# Mutating a nanobody against a winged helix DNA-binding protein

The target was a winged helix DNA-binding domain-containing protein, and the binder was a nanobody. The site lay mostly on helices, with nonpolar side chains among charged ones.

Target sequence: MKNPIENLNKIFDSRIRLGIMSAVMVNEGLNFNELKELIEVTDGNLASHLKTLEENEFIKVKKGFIGRKTNTTYSITKTGEKAFRTHLEALEQMIRKLG

Starting nanobody: EVQLVESGGGQVETGGSLRLSCQASGSTFSILLMAWFRQRPGKEREFVATIISVINITTYGSSVKGRFTISRDNAKSTVYLQMNSLKPEDTAVYYCYALTTSSNSWGQGTQVTVSS

Predicted starting complex, target first:
Amino acid sequence: MKNPIENLNKIFDSRIRLGIMSAVMVNEGLNFNELKELIEVTDGNLASHLKTLEENEFIKVKKGFIGRKTNTTYSITKTGEKAFRTHLEALEQMIRKLG
Amino acid sequence: EVQLVESGGGQVETGGSLRLSCQASGSTFSILLMAWFRQRPGKEREFVATIISVINITTYGSSVKGRFTISRDNAKSTVYLQMNSLKPEDTAVYYCYALTTSSNSWGQGTQVTVSS
């Protein structure tokens, strides 16, 4: 691999999506409100970013209940974990070349 | 292989501040993300904060947001947790964590005790 830019993933060109991946990488299952609190953004865009990650199979959605209330949780997939690591490796290689 | 050593724990009064340090050694170029977790008495270990090492994107647990700040040294070997406005509920063993290219690593933990 000669150019780490070629290993950057367009799905991770968003600060919000990187934040979501960071959170789900280290936490086992998070609901929408937990993610909203963890990621300091307006909630108008959080749902769209989660949908993008789900469509790319980087996160999965599990529907269940807390008591009688529905609860949707988001967790990282093996595909998402691999993609996230690869992207971060590319960023690290780019930064080491600049420093 | 990455080794992590936490320091800076201790006893402090409610409302006080402490700064935790986590020094990484070994193959530190393999570190992609660093984090702090804590384990309060009688509770499961819980997430406190993360930082993506190379671009300083940070994420915080809801109970510490606005009070705690994760940061890193420009040399990339040390990560800090600045803890302000401490409460008795923040009493815990704090653990440093590193996600590497192939695995993850944990420190041995440092005790923080917040007295009334």
């Amino acid at each position: 691999m000669k150019n780490p830019i070629e290993n950057l993933n367009k799905i991770f060109d968003s600060r919000i999506r990187l934040g979501i991946m960071s959170a789900v990488m280290v936490n086992e299952g998070l609901n929408f409100n937990e993610l909203k609190e963890l990621i300091e953004v307006t909630d108008g865009n959080l749902a769209s970013h989660l949908k993008t990650l789900e469509e790319n199979e980087f996160i999965k959605v599990k529907k269940g209940f807390i008591g009688r209330k529905t609860n949707t949780t988001y967790s990282i997939t093996k595909t998402g974990e691999k993609a996230f690591r690869t992207h971060l490796e590319a960023l690290e290689q780019m930064i080491r070349k600049l420093g | 292989e990455v080794q992590l050593v936490e320091s800076g724990g201790g006893q402090v009064e409610t409302g006080g501040s402490l700064r935790l340090s986590c020094q990484a050694s070994g193959s530190t170029f393999s570190i992609l993300l660093m984090a702090w977790f804590r384990q309060r008495p009688g509770k499961e270990r819980e997430f406190v904060a993360t930082i993506i090492s190379v671009i300083n994107i940070t994420t915080y647990g809801s109970s510490v947001k606005g009070r705690f700040t994760i940061s890193r040294d420009n040399a990339k070997s040390t990560v800090y947790l600045q803890m302000n406005s401490l409460k008795p509920e923040d009493t815990a063993v704090y653990y440093c964590y590193a996600l590497t290219t192939s695995s993850n690593s944990w420190g041995q933990g440092t005790q923080v005790t917040v007295s009334s």

Numbering runs sequentially along each chain, without an antibody numbering scheme. All structures and outcomes here were computed, and none was checked by experiment.

At the start, the nanobody's CDR2 lay against target L18, L88, L91 and I95, while CDR1 and CDR3 met the stretch around target R85 and E89. Framework residues F37 and F47 covered target V26. Each step mutated the working design, meaning the best one so far, and was compared with it.

## Step 1: L33Q

The L33Q variant was scored against the starting design, and its predicted binding was far better. In CDR1, L33 had simply rested against target S22. Glutamine kept that contact and added a hydrogen bond to the S22 backbone. It probably helped by offering a polar tip, with a similar bulk, where a backbone group could use a partner. Q33 was carried forward.

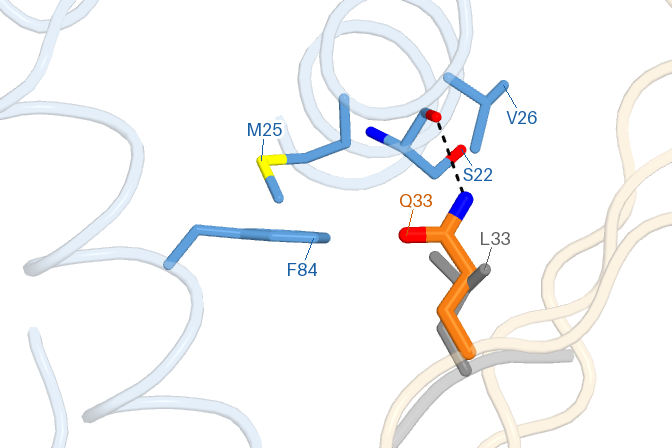
L33Q with target S22, M25, V26 and F84, showing the old side chain in gray, the new one in orange and target residues in blue. Only one of the repeated predictions is pictured each time, with dashes for its possible hydrogen bonds; some don't hold up in repeat predictions, and the text doesn't count them.

## Step 2: I57W

With I57W in place, the binder was predicted to match the working design. I57, in CDR2, had touched target R15 and L18. Tryptophan kept R15, traded L18 for G19 and I39, and hydrogen-bonded to S22. Meanwhile, binder I55 shifted from target L91 to L18, and binder K65 lost its packing against target E40. Gains and losses may have cancelled, and I57 stayed.

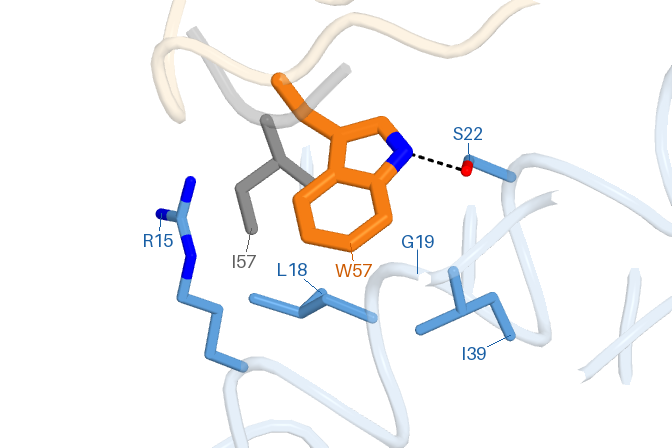
I57W with target R15, L18, G19, S22 and I39.

## Step 3: I52F

In silico, I52F sharply lowered the expected affinity. This CDR2 isoleucine had nestled among target L18, S22, F84 and L88. The phenylalanine variant could not be placed reliably on the target, so there were no new contacts to read. A rigid ring was plausibly too large for a space that suited a branched aliphatic chain. I52 was retained.

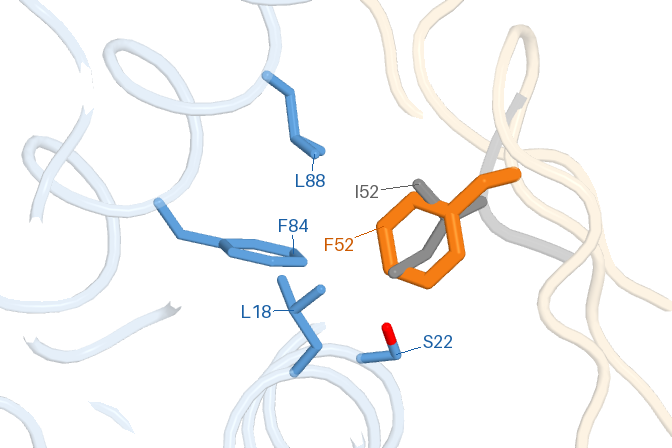
I52F with target L18, S22, F84 and L88.

## Step 4: S102T and N104K

The variant carrying S102T and N104K was a stronger predicted binder than the working design. Both sat in CDR3. Position 102 only grazed target R85, as either serine or threonine. N104 had made no consistent contact, whereas K104 formed a salt bridge with target E81, though it also came near the positive R85. The salt bridge was the likelier source of the gain, but neither mutation was tested alone. Both were carried forward.

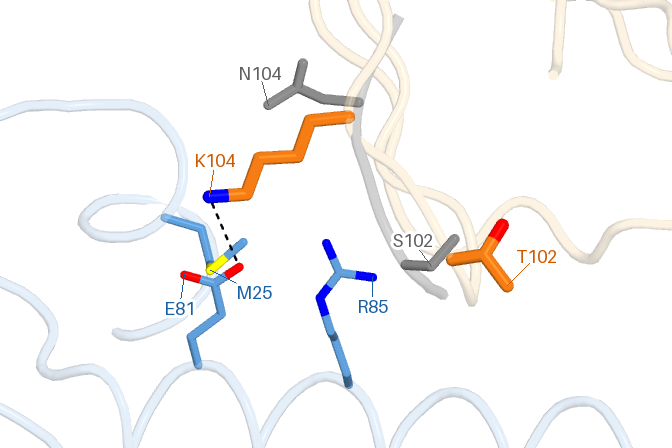
N104K and S102T with target M25, E81 and R85.

## Step 5: I55Y

Scored against the working design, I55Y came out about equal in predicted binding. In CDR2, I55 had leaned on target L91. Tyrosine also reached L18, H87 and L88, and hydrogen-bonded to H87. The contacts did not explain why this broader footprint earned nothing, and I55 stayed.

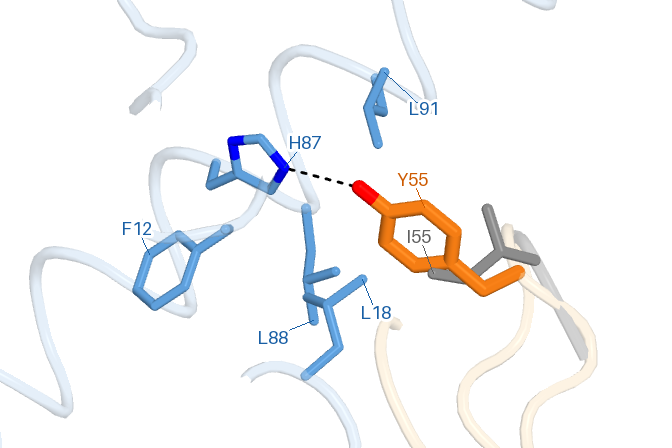
I55Y with target F12, L18, H87, L88 and L91.

## Step 6: L32F and T50I

With L32F and T50I in place, the binder was predicted to fall far short of the working design. L32, in CDR1, had fitted against target R85, L88 and E89, and T50, in CDR2, against target V26. The double mutant yielded no trustworthy bound structure. Both replacements added bulk and may have crowded the interface, but the loss could not be assigned to either one. Both were dropped.

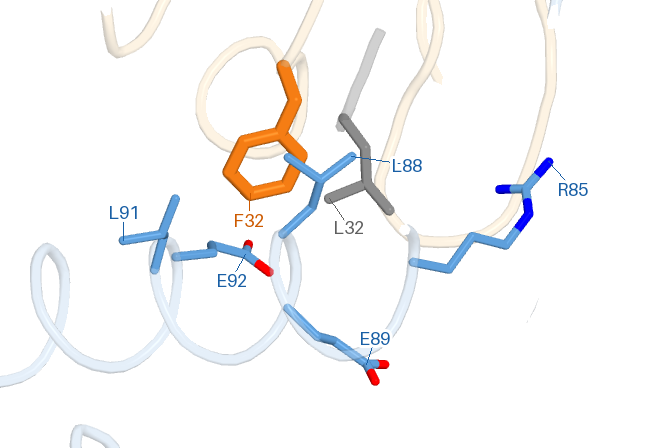
L32F with target R85, L88, E89, L91 and E92.

## Step 7: Y97W

In silico, Y97W raised the expected affinity. This residue, at the start of CDR3, lay against target V26 both before and after the mutation, so no new partner accounted for the gain. The larger indole ring may have covered the nonpolar valine more completely. W97 joined the working design.

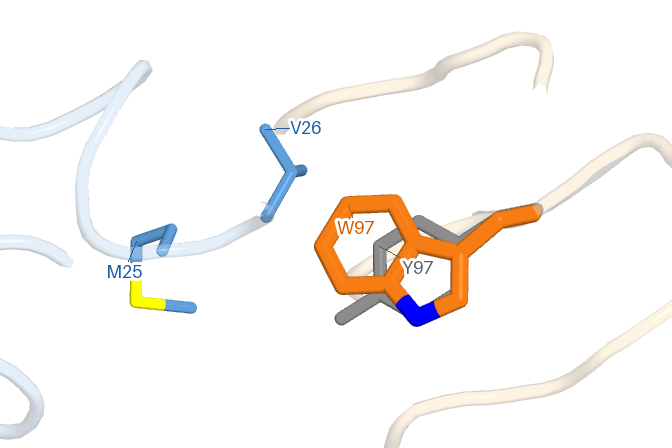
Y97W with target M25 and V26.

## Step 8: T100S

As a variant of the working design, T100S was predicted to bind equally well. This CDR3 residue hydrogen-bonded to target R85 through its own backbone, and serine did the same. The threonine methyl group apparently contributed little, as often happens when the main chain makes the contact. T100 stayed.

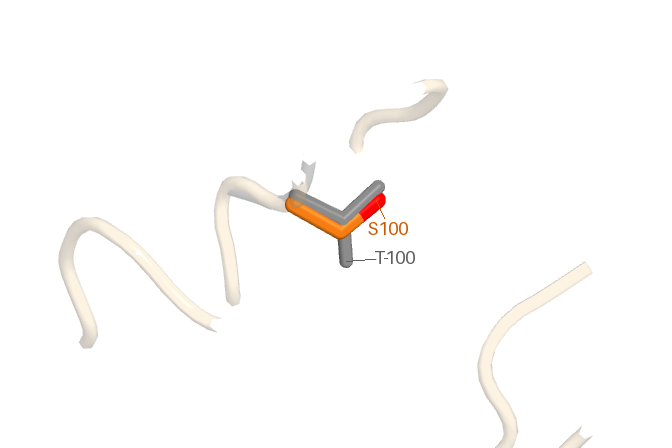
T100S, with no target residue near enough to be drawn.

## Step 9: V54D and I57L

The variant with V54D and I57L was judged equivalent to the working design in predicted binding. In CDR2, V54 had touched target L91, E92 and I95, but aspartate kept only I95. L57 preserved the contacts with target R15 and L18.

Elsewhere, binder I52 lost target L18 and S22, and binder Q33 swapped packing on S22 for a hydrogen bond to it. The binder's I55 backbone bonded to target R15, and its W97 reached target M25. These adjustments may have offset the lost packing. Neither mutation was kept.

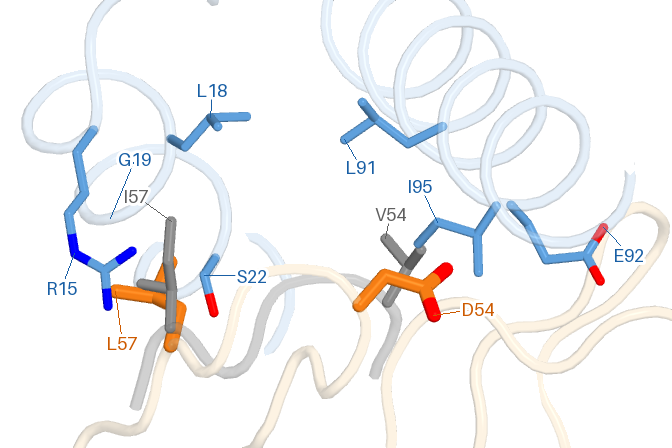
V54D and I57L with target R15, L18, L91, E92 and I95.

## Step 10: V54A and I57F

With V54A and I57F in place, modelled binding stayed level with the working design. The smaller A54 lost target I95 but kept L91 and E92, adding a backbone hydrogen bond to E92. F57 held target R15 and L18 and extended to G19. Binder Q33 again traded packing for a hydrogen bond at target S22, while binder I52 and L99 lost target F84. Both CDR2 positions seemed accommodating, at least in these pairings, and neither mutation was adopted.

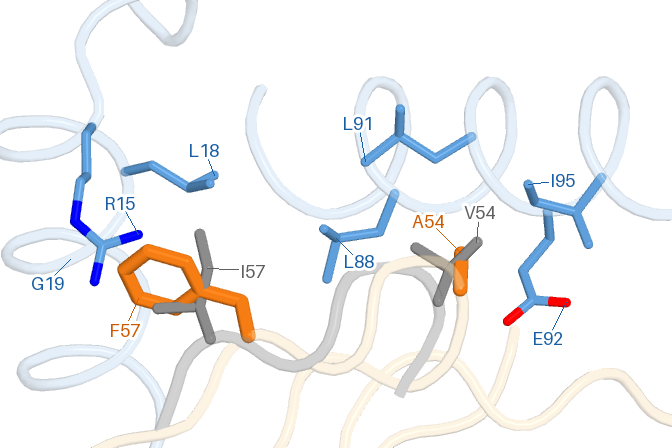
V54A and I57F with target R15, L18, G19, L91, E92 and I95.

## Step 11: Q33W

In silico, Q33W lowered the expected affinity. Tryptophan spread from CDR1 across target S22, M25, V26 and F84, but gave up the hydrogen bond to the S22 backbone. Binder I52, I57 and L99 lost target L18, R15 and F84, respectively, although binder I55 picked up L18 and L88.

Both leucine and tryptophan lacked that backbone bond, and both fared worse than glutamine. This suggested that the bond mattered more than nonpolar coverage here. Q33 stayed.

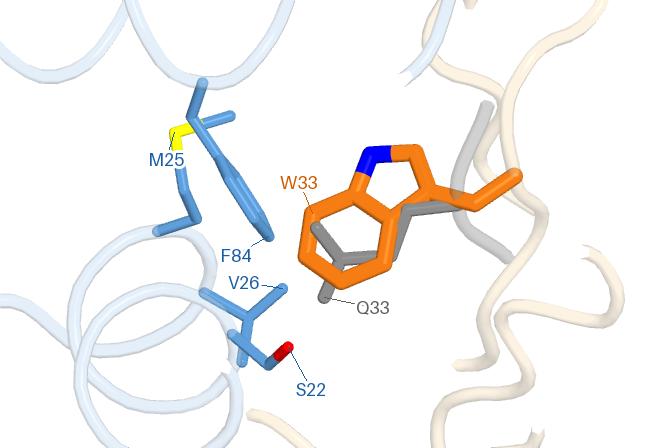
Q33W with target S22, M25, V26 and F84.

## Step 12: V54I

The V54I variant was predicted to be as effective a binder as the working design. Isoleucine met the same target residues as valine, namely L91, E92 and I95. Its CDR2 neighbour I55 gained contact with target L18 and a backbone hydrogen bond to target R15. The extra carbon brought no evident benefit, consistent with a permissive position, and V54 stayed.

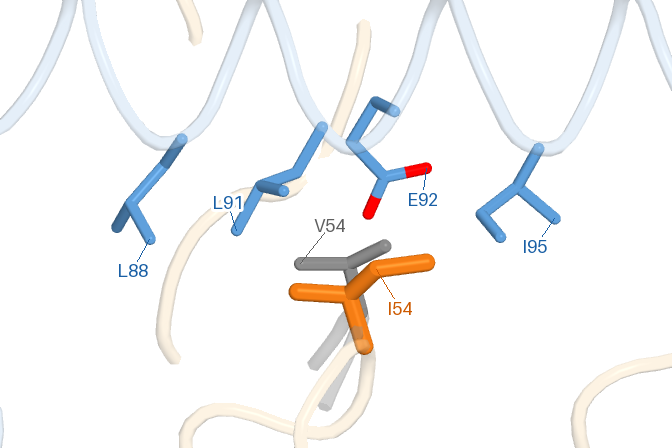
V54I with target L88, L91, E92 and I95.

## Step 13: S103T

Set against the working design, S103T was judged about the same in predicted binding. Serine and threonine alike only brushed target R85 from CDR3, so the added methyl group probably had little to act on. Binder F47 lost its contact with target L38 at no apparent cost. S103 was retained.

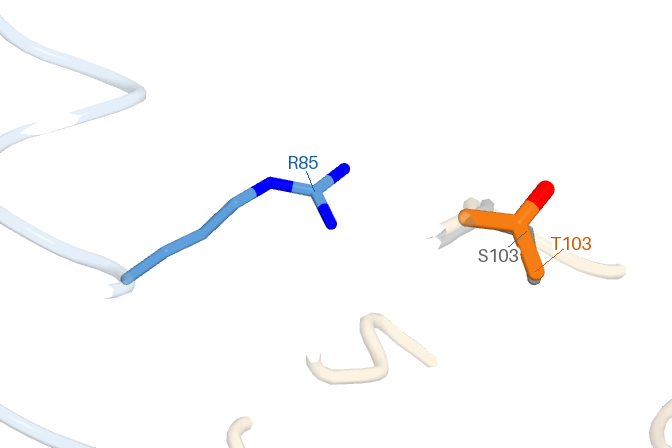
S103T with target R85.

## Step 14: I55L and S103G

With I55L and S103G in place, the binder was expected to perform like the working design. In CDR2, leucine rested on target L91 as isoleucine had, a conservative exchange between nonpolar side chains. In CDR3, glycine remained at the fringe of target R85, while binder L99 lost target F84. The side chain at 103 appeared dispensable. Neither mutation went forward.

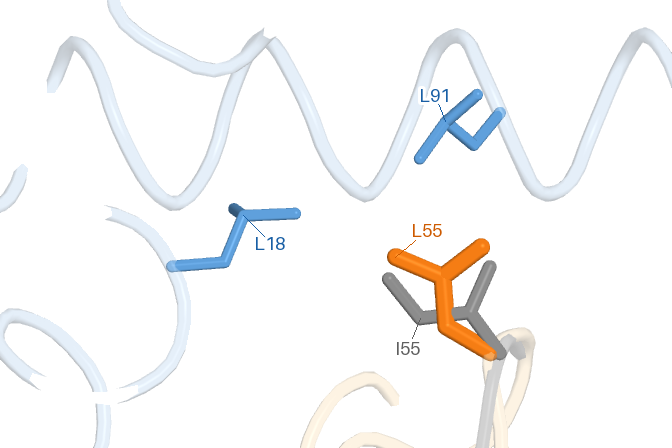
I55L with target L18 and L91.

## Step 15: T100S and S103D

In silico, T100S together with S103D left the expected affinity essentially unchanged. S100 again preserved the backbone hydrogen bond from CDR3 to target R85. An aspartate could in principle pair with that arginine, but D103 made only the marginal contact that serine had, with no salt bridge. Both mutations were set aside.

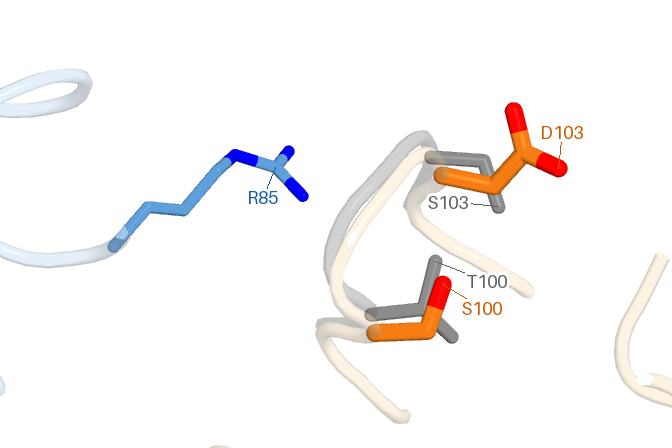
T100S and S103D with target R85.

## Step 16: S30D

As a variant of the working design, S30D was an equally good predicted binder. In CDR1, S30 had hydrogen-bonded to target E92 and R96, whereas aspartate held no lasting contact, perhaps because E92 repelled it. Binder F29 gained contact with target R96, and binder Q33 with target M25. Either these compensated or the serine's bonds were worth little. S30 stayed.

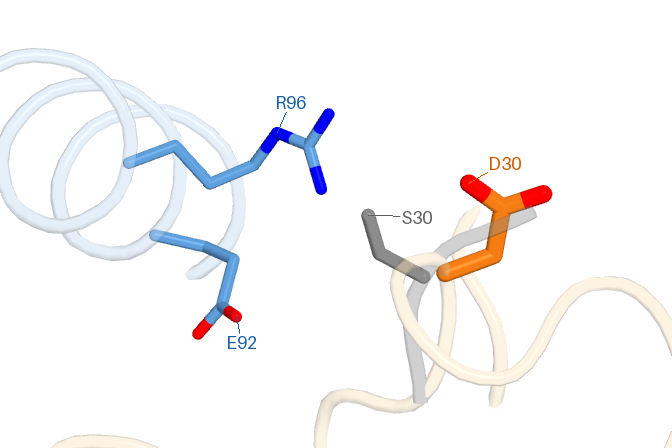
S30D with target E92 and R96.

## Step 17: L99M

The L99M variant was rated on a par with the working design in predicted binding. Methionine lay against target M25, F84 and R85, just as the CDR3 leucine had. Binder Q33 also reached target M25, while binder K104 moved near the like charge of target R85. A flexible nonpolar chain of similar size seemed to do the same job, and L99 stayed.

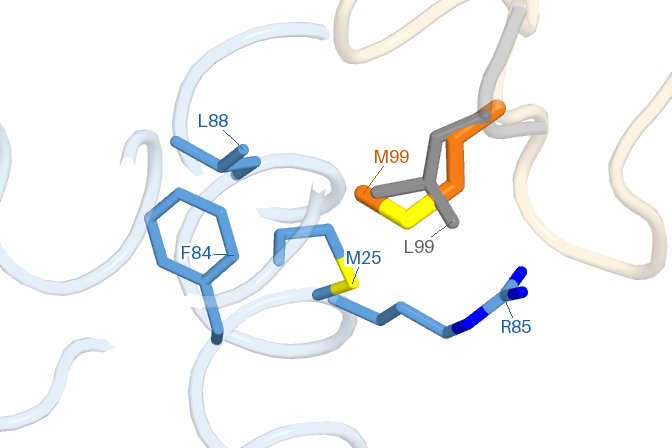
L99M with target M25, F84, R85 and L88.

## Step 18: T59R

With T59R in place, the binder matched the working design in the predictions. T59, in CDR2, had touched target L38. The longer arginine lay against I39 instead and formed no salt bridge. Binder I55 gained target L18, L88 and a backbone bond to R15, while binder Q33, I52 and I57 lost packing against target S22, L18 and R15, respectively. This looked like a redistribution of contacts with no net gain, and T59 stayed.

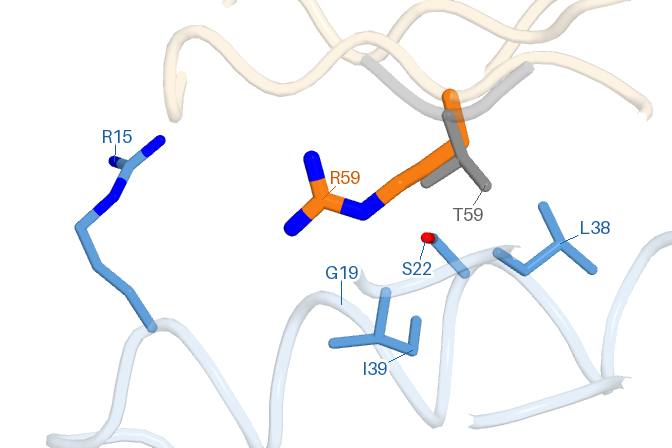
T59R with target R15, G19, S22, L38 and I39.

## Step 19: I55L and W97Y

In silico, I55L together with W97Y reduced the expected affinity. L55 in CDR2 still touched target L91, and Y97 in CDR3 still touched target V26, so the contacts alone did not explain the drop. However, I55L had been tolerated alongside S103G, and Y97W alone had helped. Returning to the smaller ring was therefore the likelier cause. Neither mutation was kept.

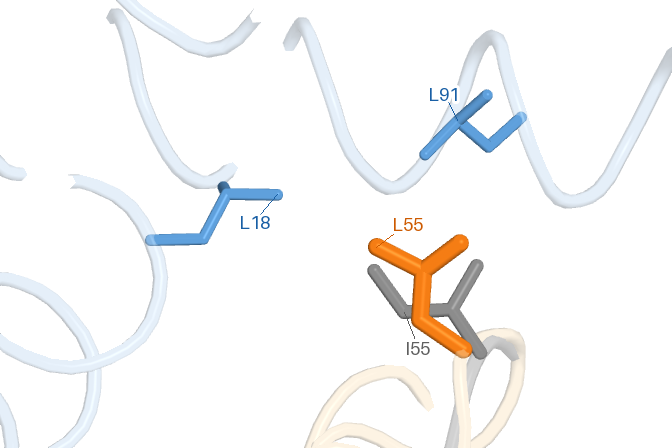
I55L with target L18 and L91.

## The best design and what this target wants

The best design was the one reached in step 7, carrying L33Q, Y97W, S102T and N104K. Its predicted binding was far better than that of the starting nanobody, and its interface was modelled with confidence.

Final nanobody: EVQLVESGGGQVETGGSLRLSCQASGSTFSILQMAWFRQRPGKEREFVATIISVINITTYGSSVKGRFTISRDNAKSTVYLQMNSLKPEDTAVYYCWALTTTSKSWGQGTQVTVSS

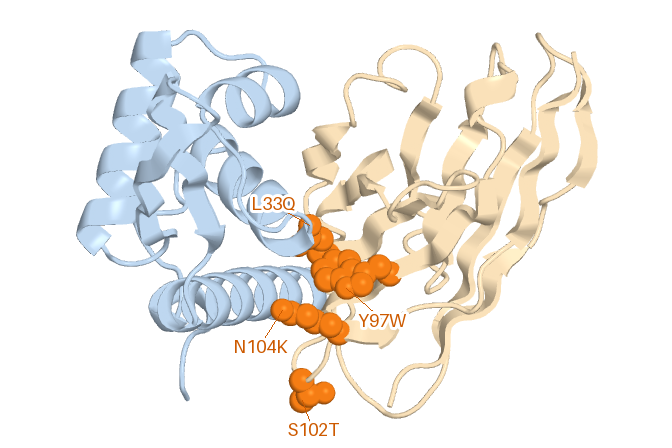
The whole final complex, with the target in pale blue, the binder in pale orange and the side chains that differ from the start as orange spheres.

The predictions favored glutamine at binder position 33, where it could hydrogen-bond to the target's S22 backbone, and tryptophan at 97 over target V26, which binder F37 and F47 also covered. They favored lysine at 104 opposite target E81, with the caveat that it was only tested together with T102.

Around these, the modelled interface relied on medium-sized nonpolar side chains: binder I52 among target L18, F84 and L88, binder L32 against target L88, and leucine or methionine at 99 against target M25 and F84. Binder positions 100 and 101 engaged target R85 through their backbones. Positions 30, 54, 55, 57, 59, 100 and 103 tolerated the replacements tried, some only in pairs, without any predicted gain.

The predictions argued against phenylalanine at 52, leucine or tryptophan at 33, tyrosine at 97, and the combination of L32F with T50I. Bulk that merely touched more of the target did not improve predicted binding, so the favored approach was to preserve the close nonpolar fit and give polar side chains a specific partner.